User: Which surface of the ribonuclease P protein component from Alphaproteobacteria does this 66-residue minibinder cover?

Target: MLTTLRQRREFLRLASQGRKVAMPGLVLQAAPTLAQKKTGLQPSGQHNTPQQNAPQIRVGFTASKKVGNAVARNRAKRRLRALAADIIGRHGQKGTDYVLIARAQTNERKLADLQKDLCMALSKLSLWRDE

Starting binder: MSEEEFADYVFDIQGEILKFLEKNGIEISIEVLDEVKEILGFISPELYDAFEILRDQYEDIEDDDD

Predicted starting complex, target first:
């Protein structure tokens, strides 16, 4: 259900075009997922049903150098990844790309408080969905 | 201004700078991000950090296009 953003272009698009909200333990960026573009005019699907375009949730992760060294940044990203799988996976608007940015306080903040941060961030951007 | 409100501003400004570069035909690359980061470091350490985050992400993720 959740897909990880891994391309430079997608992170750049969210950095330049996305809506952003900072919380004490994280920054959330979000933008609608763009339709995949192909070079050339034709997607040559012999049978391309519309339900195969079900909206996805795609999430990327990055970290400020204020978090610390590479070990600290990877730990922070792992914590944010677990948070996204739980909260964005259950409550995030579909058809949307998200980026979570770890802040200096991410590793010191309790998981429950990071959860509150992410829930509030989704609500502030009007991306929170009831189950 | 709280730290969170300021961080919102910083990332909004980053987005506007990126849009400005694109509008003026400047392709975003590690070299461009390094140059912008260094210029912004004379003005705001927060903008320096925001661009360093993006620059590091760019370096860590390799697109097929190089």
């Amino acid at each position: 259900m959740l897909t990880t953003l891994r391309q430079r272009r997608e992170f750049l698009r969210l950095a330049s075009q996305g809506r952003k909200v900072a919380m004490p333990g994280l920054v959330l960026q979000a933008a609608p997922t763009l339709a995949q573009k192909k070079t050339g005019l034709q997607p040559s699907g012999q049978h391309n049903t519309p339900q195969q375009n079900a909206p996805q949730i795609r999430v990327g992760f990055t970290a400020s150098k204020k978090v610390g060294n590479a070990v600290a940044r990877n730990r922070a990203k792992r914590r944010l990844r677990a948070l996204a799988a739980d909260i964005i996976g259950r409550h995030g608007q579909k058809g949307t790309d998200y980026v979570l940015i770890a802040r200096a306080q991410t590793n010191e903040r309790k998981l429950a408080d990071l959860q509150k941060d992410l829930c509030m961030a989704l609500s502030k951007l009007s991306l929170w969905r009831d189950e | 201004m709280s730290e969170e409100e300021f961080a919102d501003y910083v990332f909004d400004i980053q987005g506007e700078i990126l849009k400005f570069l694109e509008k003026n035909g400047i392709e975003i690359s590690i070299e461009v991000l390094d140059e912008v980061k260094e210029i912004l470091g004379f003005i705001s350490p927060e903008l320096y950090d925001a661009f360093e985050i993006l620059r590091d992400q760019y370096e860590d993720i390799e697109d097929d296009d190089d």

Reply: It covers the target's helix around L12 and A15, strand residues including V27 and I101, and a basic rim including R8, K65 and K66, mainly using its first and third helices. All structures and binding outcomes here are computed, not measured.

User: If D8P, F11L, K19P and D63A were the only differences from the start, would binding remain the same?

Reply: No, it is predicted to decrease. The mutant cannot be placed reliably, so its contacts are unknown. Prolines may disrupt the first helix, where binder D8 meets target V21 and A22, and binder K19 meets target S16 and Q17.

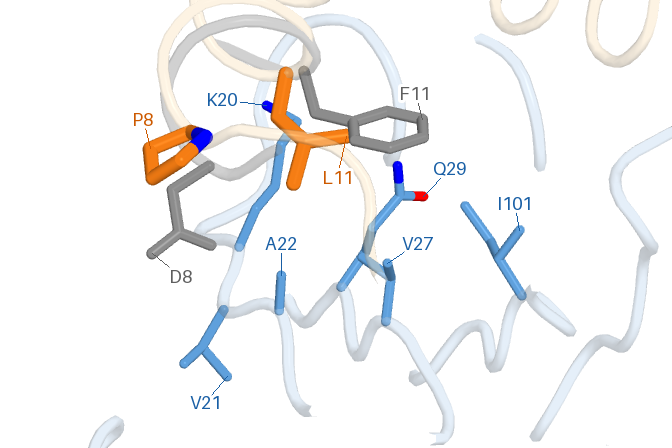
F11L and D8P overlaid on the earlier pose near target K20, V21 and V27, with old side chains gray, new ones orange and target residues blue. These views use one predicted model apiece and draw its polar contacts as dashes; the discussion ignores those that don't recur across predictions.

User: I'd welcome your opinion on whether D8L with D49E pushes affinity up or down.

Reply: Sharply up, by prediction, making this the current lead. Binder L8 gives up aspartate's contacts to rest against target K20. In the third helix, the longer E49 adds a salt bridge to target K66 and a hydrogen bond to S64. Either mutation could be responsible.

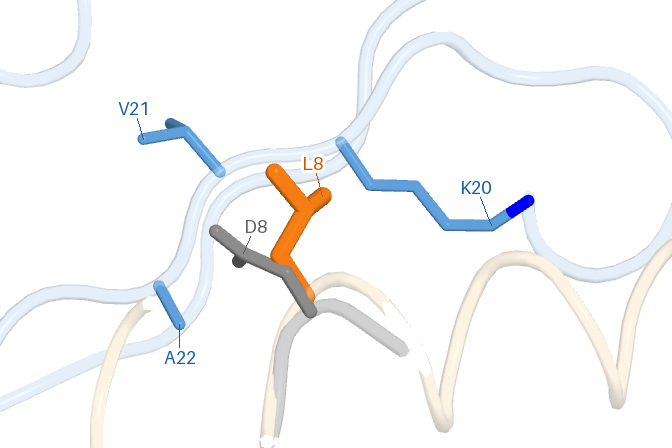
D8L beside target K20, V21 and A22.

User: Consider K19R with I61A. Does it raise, lower or preserve binding?

Reply: It raises predicted binding, and both mutations carry forward. Binder R19 adds a hydrogen bond to the target's S16 backbone, perhaps outweighing the like charge of nearby K20. In the binder's tail, A61 keeps contact with target R8 and F11 but releases R6 and Q7.

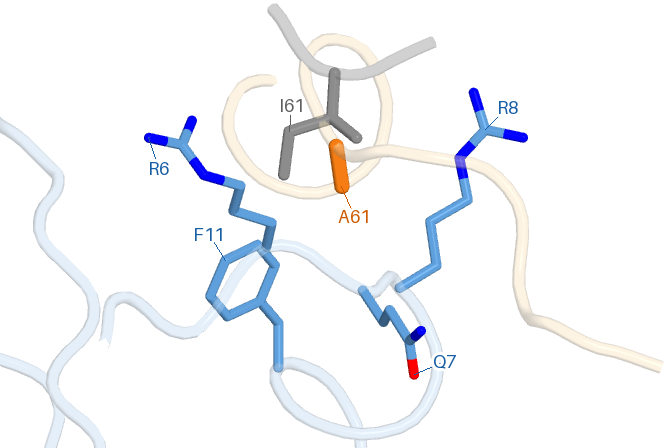
I61A beside target R6, Q7, R8 and F11.

User: After E4W and R19E, does the binder bind more or less avidly?

Reply: Much less avidly, the prediction suggests. Tryptophan forfeits binder E4's salt bridge to target R103, while glutamate at 19 loses the hydrogen bond and only grazes target S16. Both losses plausibly weaken the first helix's hold.

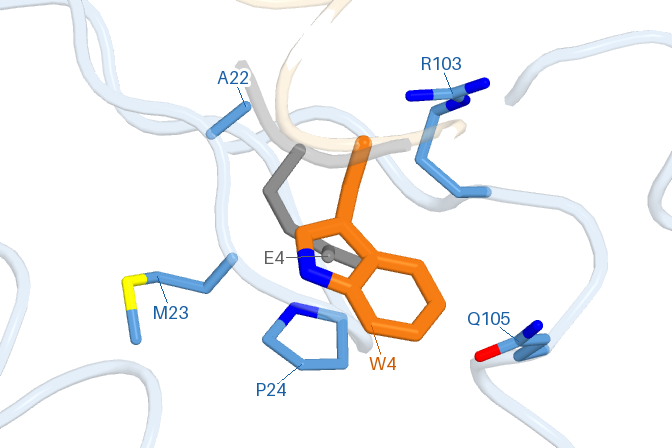
E4W near target M23, P24 and R103.

User: Assess whether the E4D, E22V mutant is likely to gain or lose affinity.

Reply: It is predicted to lose affinity. Binder D4 keeps glutamate's contacts, and V22 drops only a faint touch on target S16 and Q17. Binder F11's backbone hydrogen bond to target K20 also goes, but the contacts offer no clear explanation.

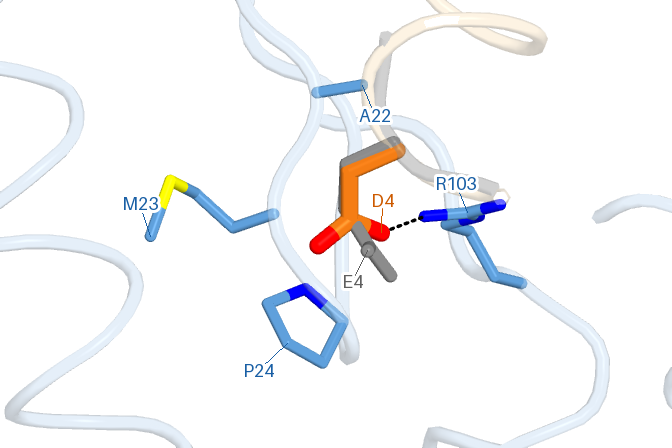
E4D near target A22, M23, P24 and R103.

User: If only L54I and D65G differed from the current lead, would binding hold?

Reply: No, predicted binding falls steeply. Binder I54 keeps target L12 but loses A15, possibly because it branches closer to the backbone. Glycine also removes the tail's hydrogen bond to target Q7.

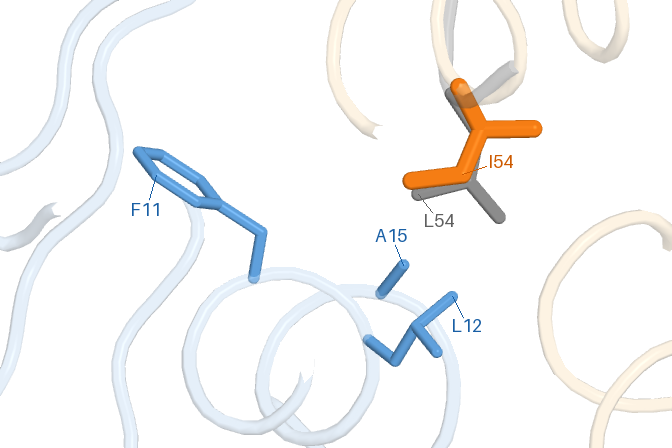
L54I facing target F11, L12 and A15.

User: Do R19F and D65S push affinity up or down?

Reply: Far down, in the model. Phenylalanine cannot replace binder R19's hydrogen bond to target S16, and serine fails to keep binder D65's bond to target Q7. Both polar links may matter.

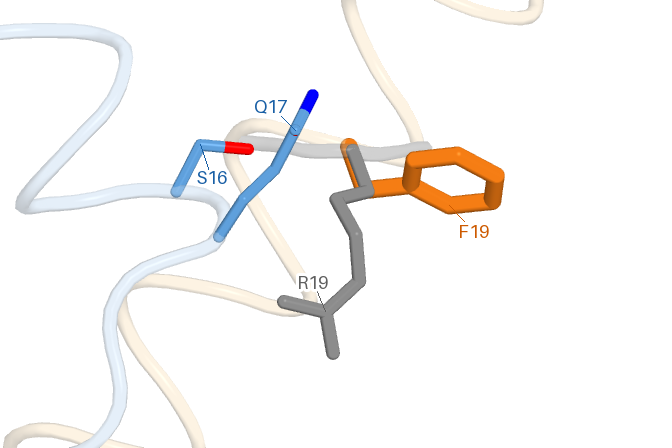
R19F near target S16 and Q17.

User: Consider E3Y with D63N. What happens to binding?

Reply: Predicted binding drops substantially. Binder Y3 gains a hydrogen bond to target R103, but binder E4 loses its salt bridge there. Neutral N63 turns the tail's salt bridge with target R8 into a hydrogen bond. Weaker charge pairing is a plausible cause.

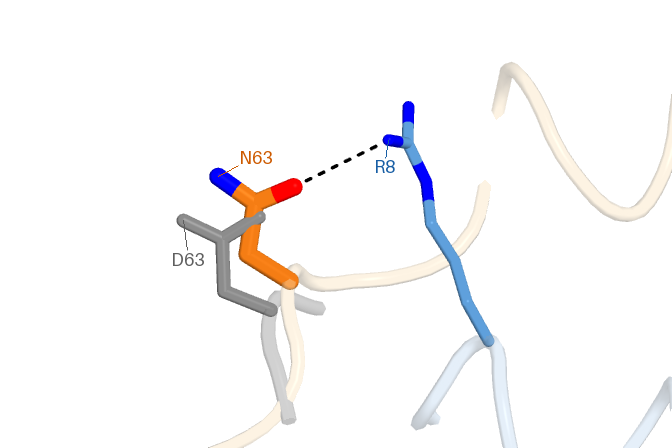
D63N beside target R8.

User: After E4Q, I28R, E52Q and L54F, is binding more or less avid?

Reply: Far less avid, as modelled. Binder Q4 retains only target P24, Q52 nearly leaves target K65, and binder D56 loses its salt bridge to that lysine. Binder R28 and F54 keep their predecessors' partners. Making the binder less acidic probably suits this basic target poorly.

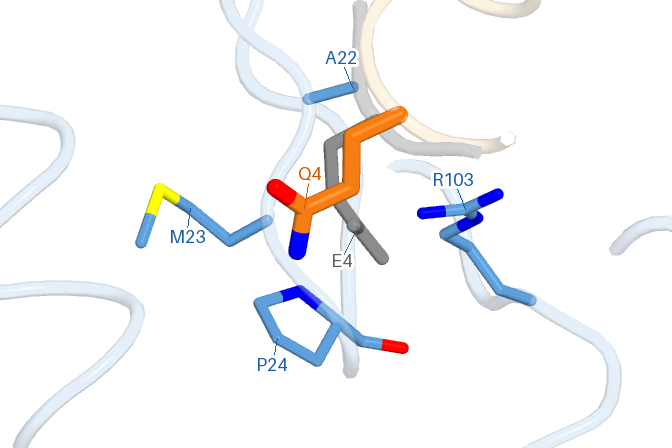
E4Q near target A22, M23, P24 and R103.

User: Is the L8F, F11W mutant likely to gain or lose affinity?

Reply: A large loss is expected. Binder F8 leaves target K20, W11 reaches K20 but loses I101, and binder E4 comes away from target A22, M23 and P24. The bigger rings may unseat the start of the helix.

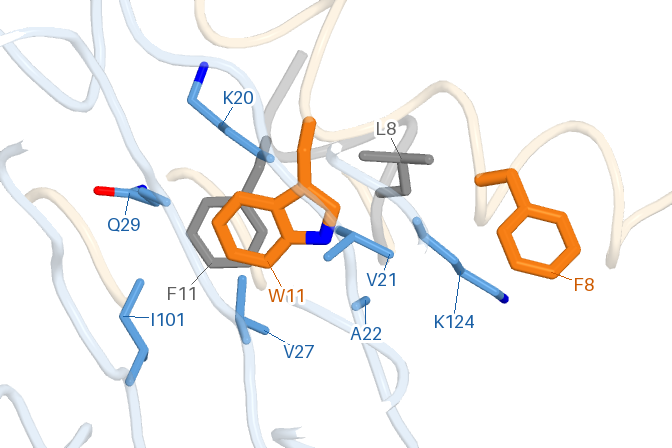
F11W and L8F near target K20, V27 and I101.

User: With just L18F and E22R, would binding remain the same?

Reply: No, a large decrease is predicted. Binder F18 adds contact with target L12, but R22 finds no lasting partner and binder R19 sits less snugly against target S16. Extra bulk or positive charge could be responsible.

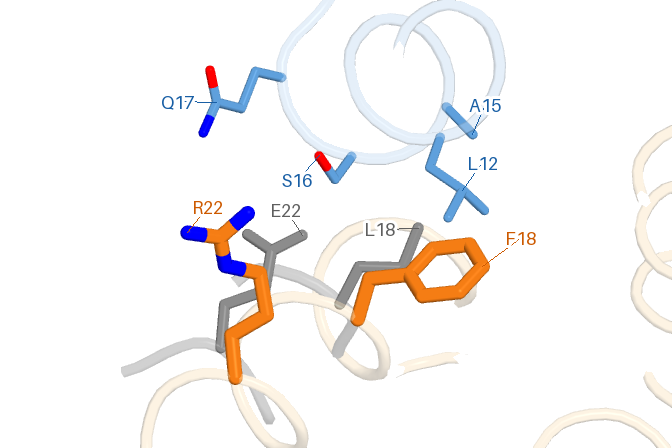
L18F and E22R near target L12, A15, S16 and Q17.

User: What is your opinion of F11Y, G15V, R19T and E22M: affinity up or down?

Reply: Well down, by prediction, with no dependable pose to inspect. Binder G15 lies close to target A15, S16 and K20, so valine may not fit. Tyrosine also brings a hydroxyl to the position facing nonpolar target V27 and I101.

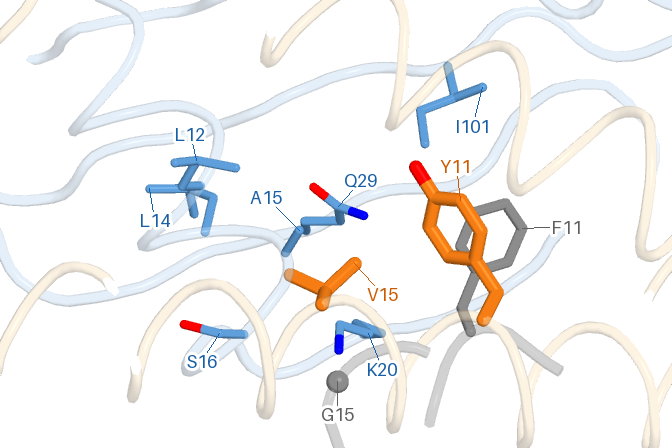
F11Y and G15V overlaid on the earlier pose near target A15, S16, K20 and I101.

User: Consider L18N with D65K. Is binding raised, lowered or preserved?

Reply: It is greatly lowered in the prediction, and the pose is uncertain. Asparagine replaces the binder's nonpolar contact with target A15 and S16, while lysine reverses a tail charge near the basic rim. Either could hurt.

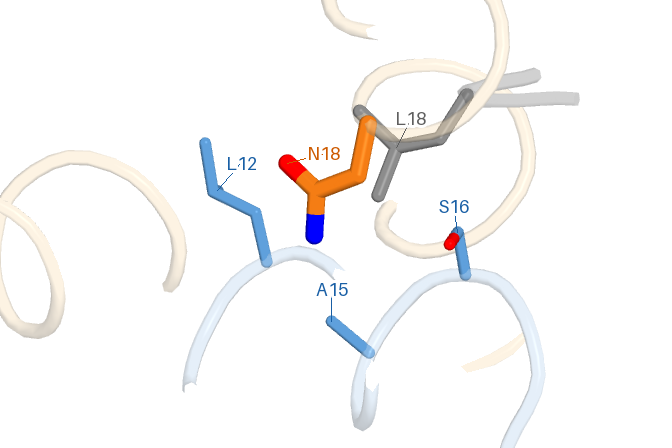
L18N near target L12, A15 and S16.

User: After Q57A and E62P, does the binder hold more or less avidly?

Reply: Less avidly, it appears from the model. Binder A57 still touches target F11 and T62. Proline, which has no backbone NH, loses binder E62's backbone hydrogen bonds with target R6 and R8, making it the likelier cause.

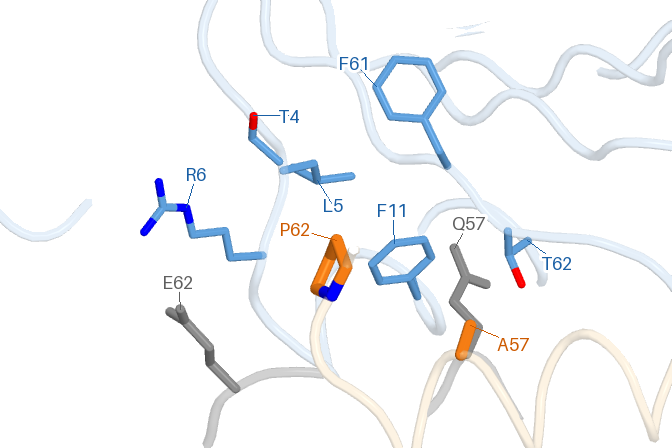
E62P and Q57A near target R6, F11 and T62, with the old binder overlaid on the new pose.

User: Assess the I53T, D64E mutant for gain or loss of affinity.

Reply: A loss is predicted. The smaller, polar binder T53 keeps target S64 but loses T62 and I101. Binder E64 loses aspartate's hydrogen bonds to the target's R8 and R9 backbone, suggesting that length matters even when charge is kept.

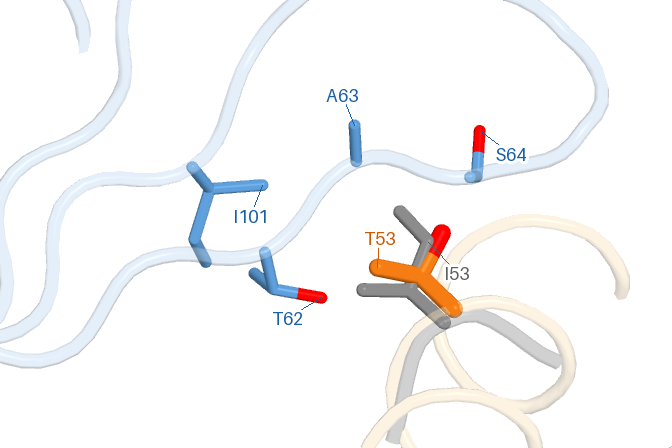
I53T near target T62, S64 and I101.

User: If E49Y and E62A were the only differences, would binding stay the same?

Reply: No, computed binding falls sharply. Binder A62 preserves the backbone bonds to target R6 and R8, whereas Y49 loses the salt bridge to target K66 and the hydrogen bond to S64. That points toward position 49, though both mutations remove an acid.

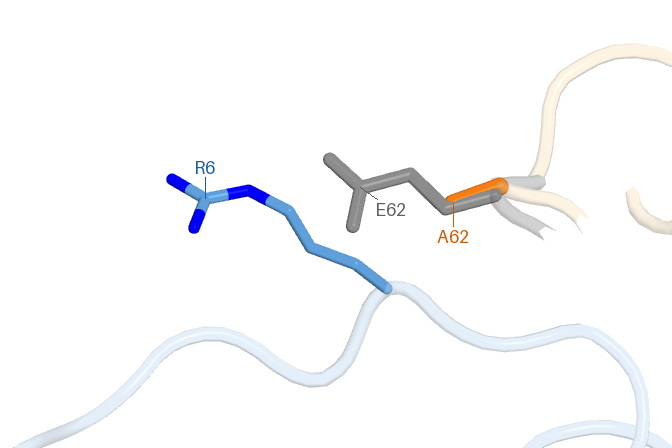
E62A beside target R6.

User: Would you say E3D with E59L pushes affinity up or down?

Reply: Neither, the prediction suggests, so the current lead stays. Binder position 3 remains peripheral, skimming target R103. Position 59 loses a backbone hydrogen bond to target R8, which seems dispensable.

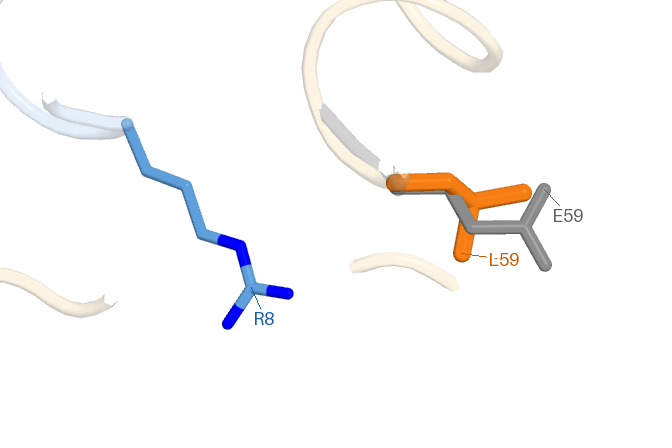
E59L beside target R8.

User: Consider E4N, E38N, Q57A and Y58L. Do they raise, lower or preserve binding?

Reply: They raise predicted binding and are all kept. Binder N4 swaps the salt bridge with target R103 for a hydrogen bond, A57 and L58 keep their partners, and N38 lies off the interface. Binder L54 gains contact with target F11, and binder D60 forms a salt bridge with target K77. Smaller side chains may let the third helix settle better, but no single mutation can be credited.

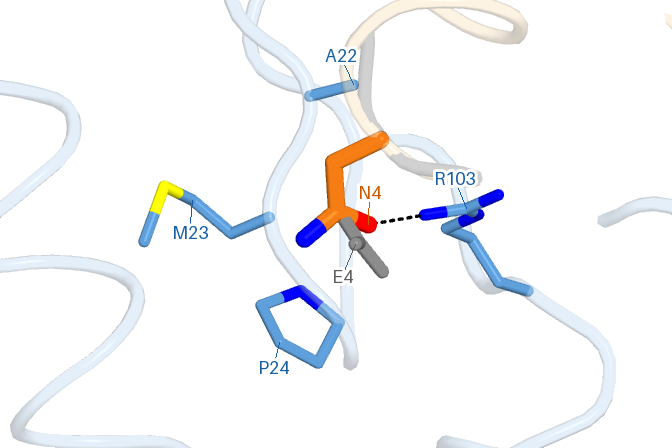
E4N near target A22, M23, P24 and R103.

User: Which design is best overall, and what does this target want?

Reply: That last mutant is best, predicted to bind far better than the start, with a confidently modelled interface. It carries E4N, D8L, K19R, E38N, D49E, Q57A, Y58L and I61A.

Final binder: MSENEFALYVFDIQGEILRFLEKNGIEISIEVLDEVKNILGFISPELYEAFEILRDALEDAEDDDD

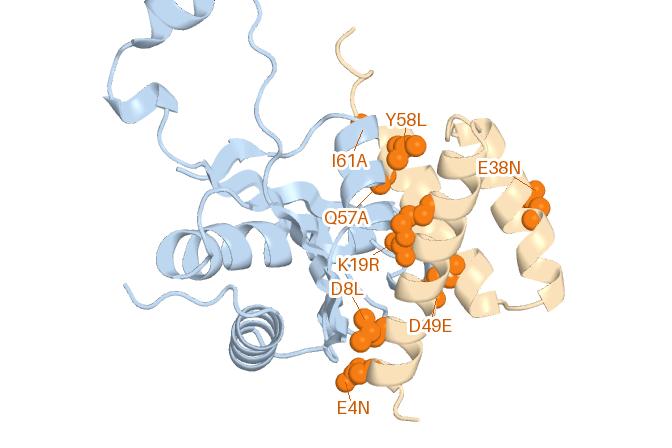
The final complex, with the target pale blue, the binder pale orange and side chains differing from the start as orange spheres.

Mutations always came in groups, so preferences at single positions are inferences. The predictions favor a closely fitted nonpolar center: binder L8 on target K20, F11 and I53 against target I101, and L18, L54 and L58 along the target's helix at L12 and A15. Small residues suit binder positions 15, 57 and 61.

Around that center, they favor binder N4 bonding to target R103, R19 to the target's S16 backbone, and the acids E49, D56 and D60 pairing with target K66, K65 and K77. The acidic tail, binder E62 to D65, holds target R6 to R9 through backbone and side-chain bonds.

They disfavor prolines in the first helix or at binder position 62, bigger rings at 8, 11 and 18, polar replacements at 18 and 53, and loss of the acids at 49, 63 and 65.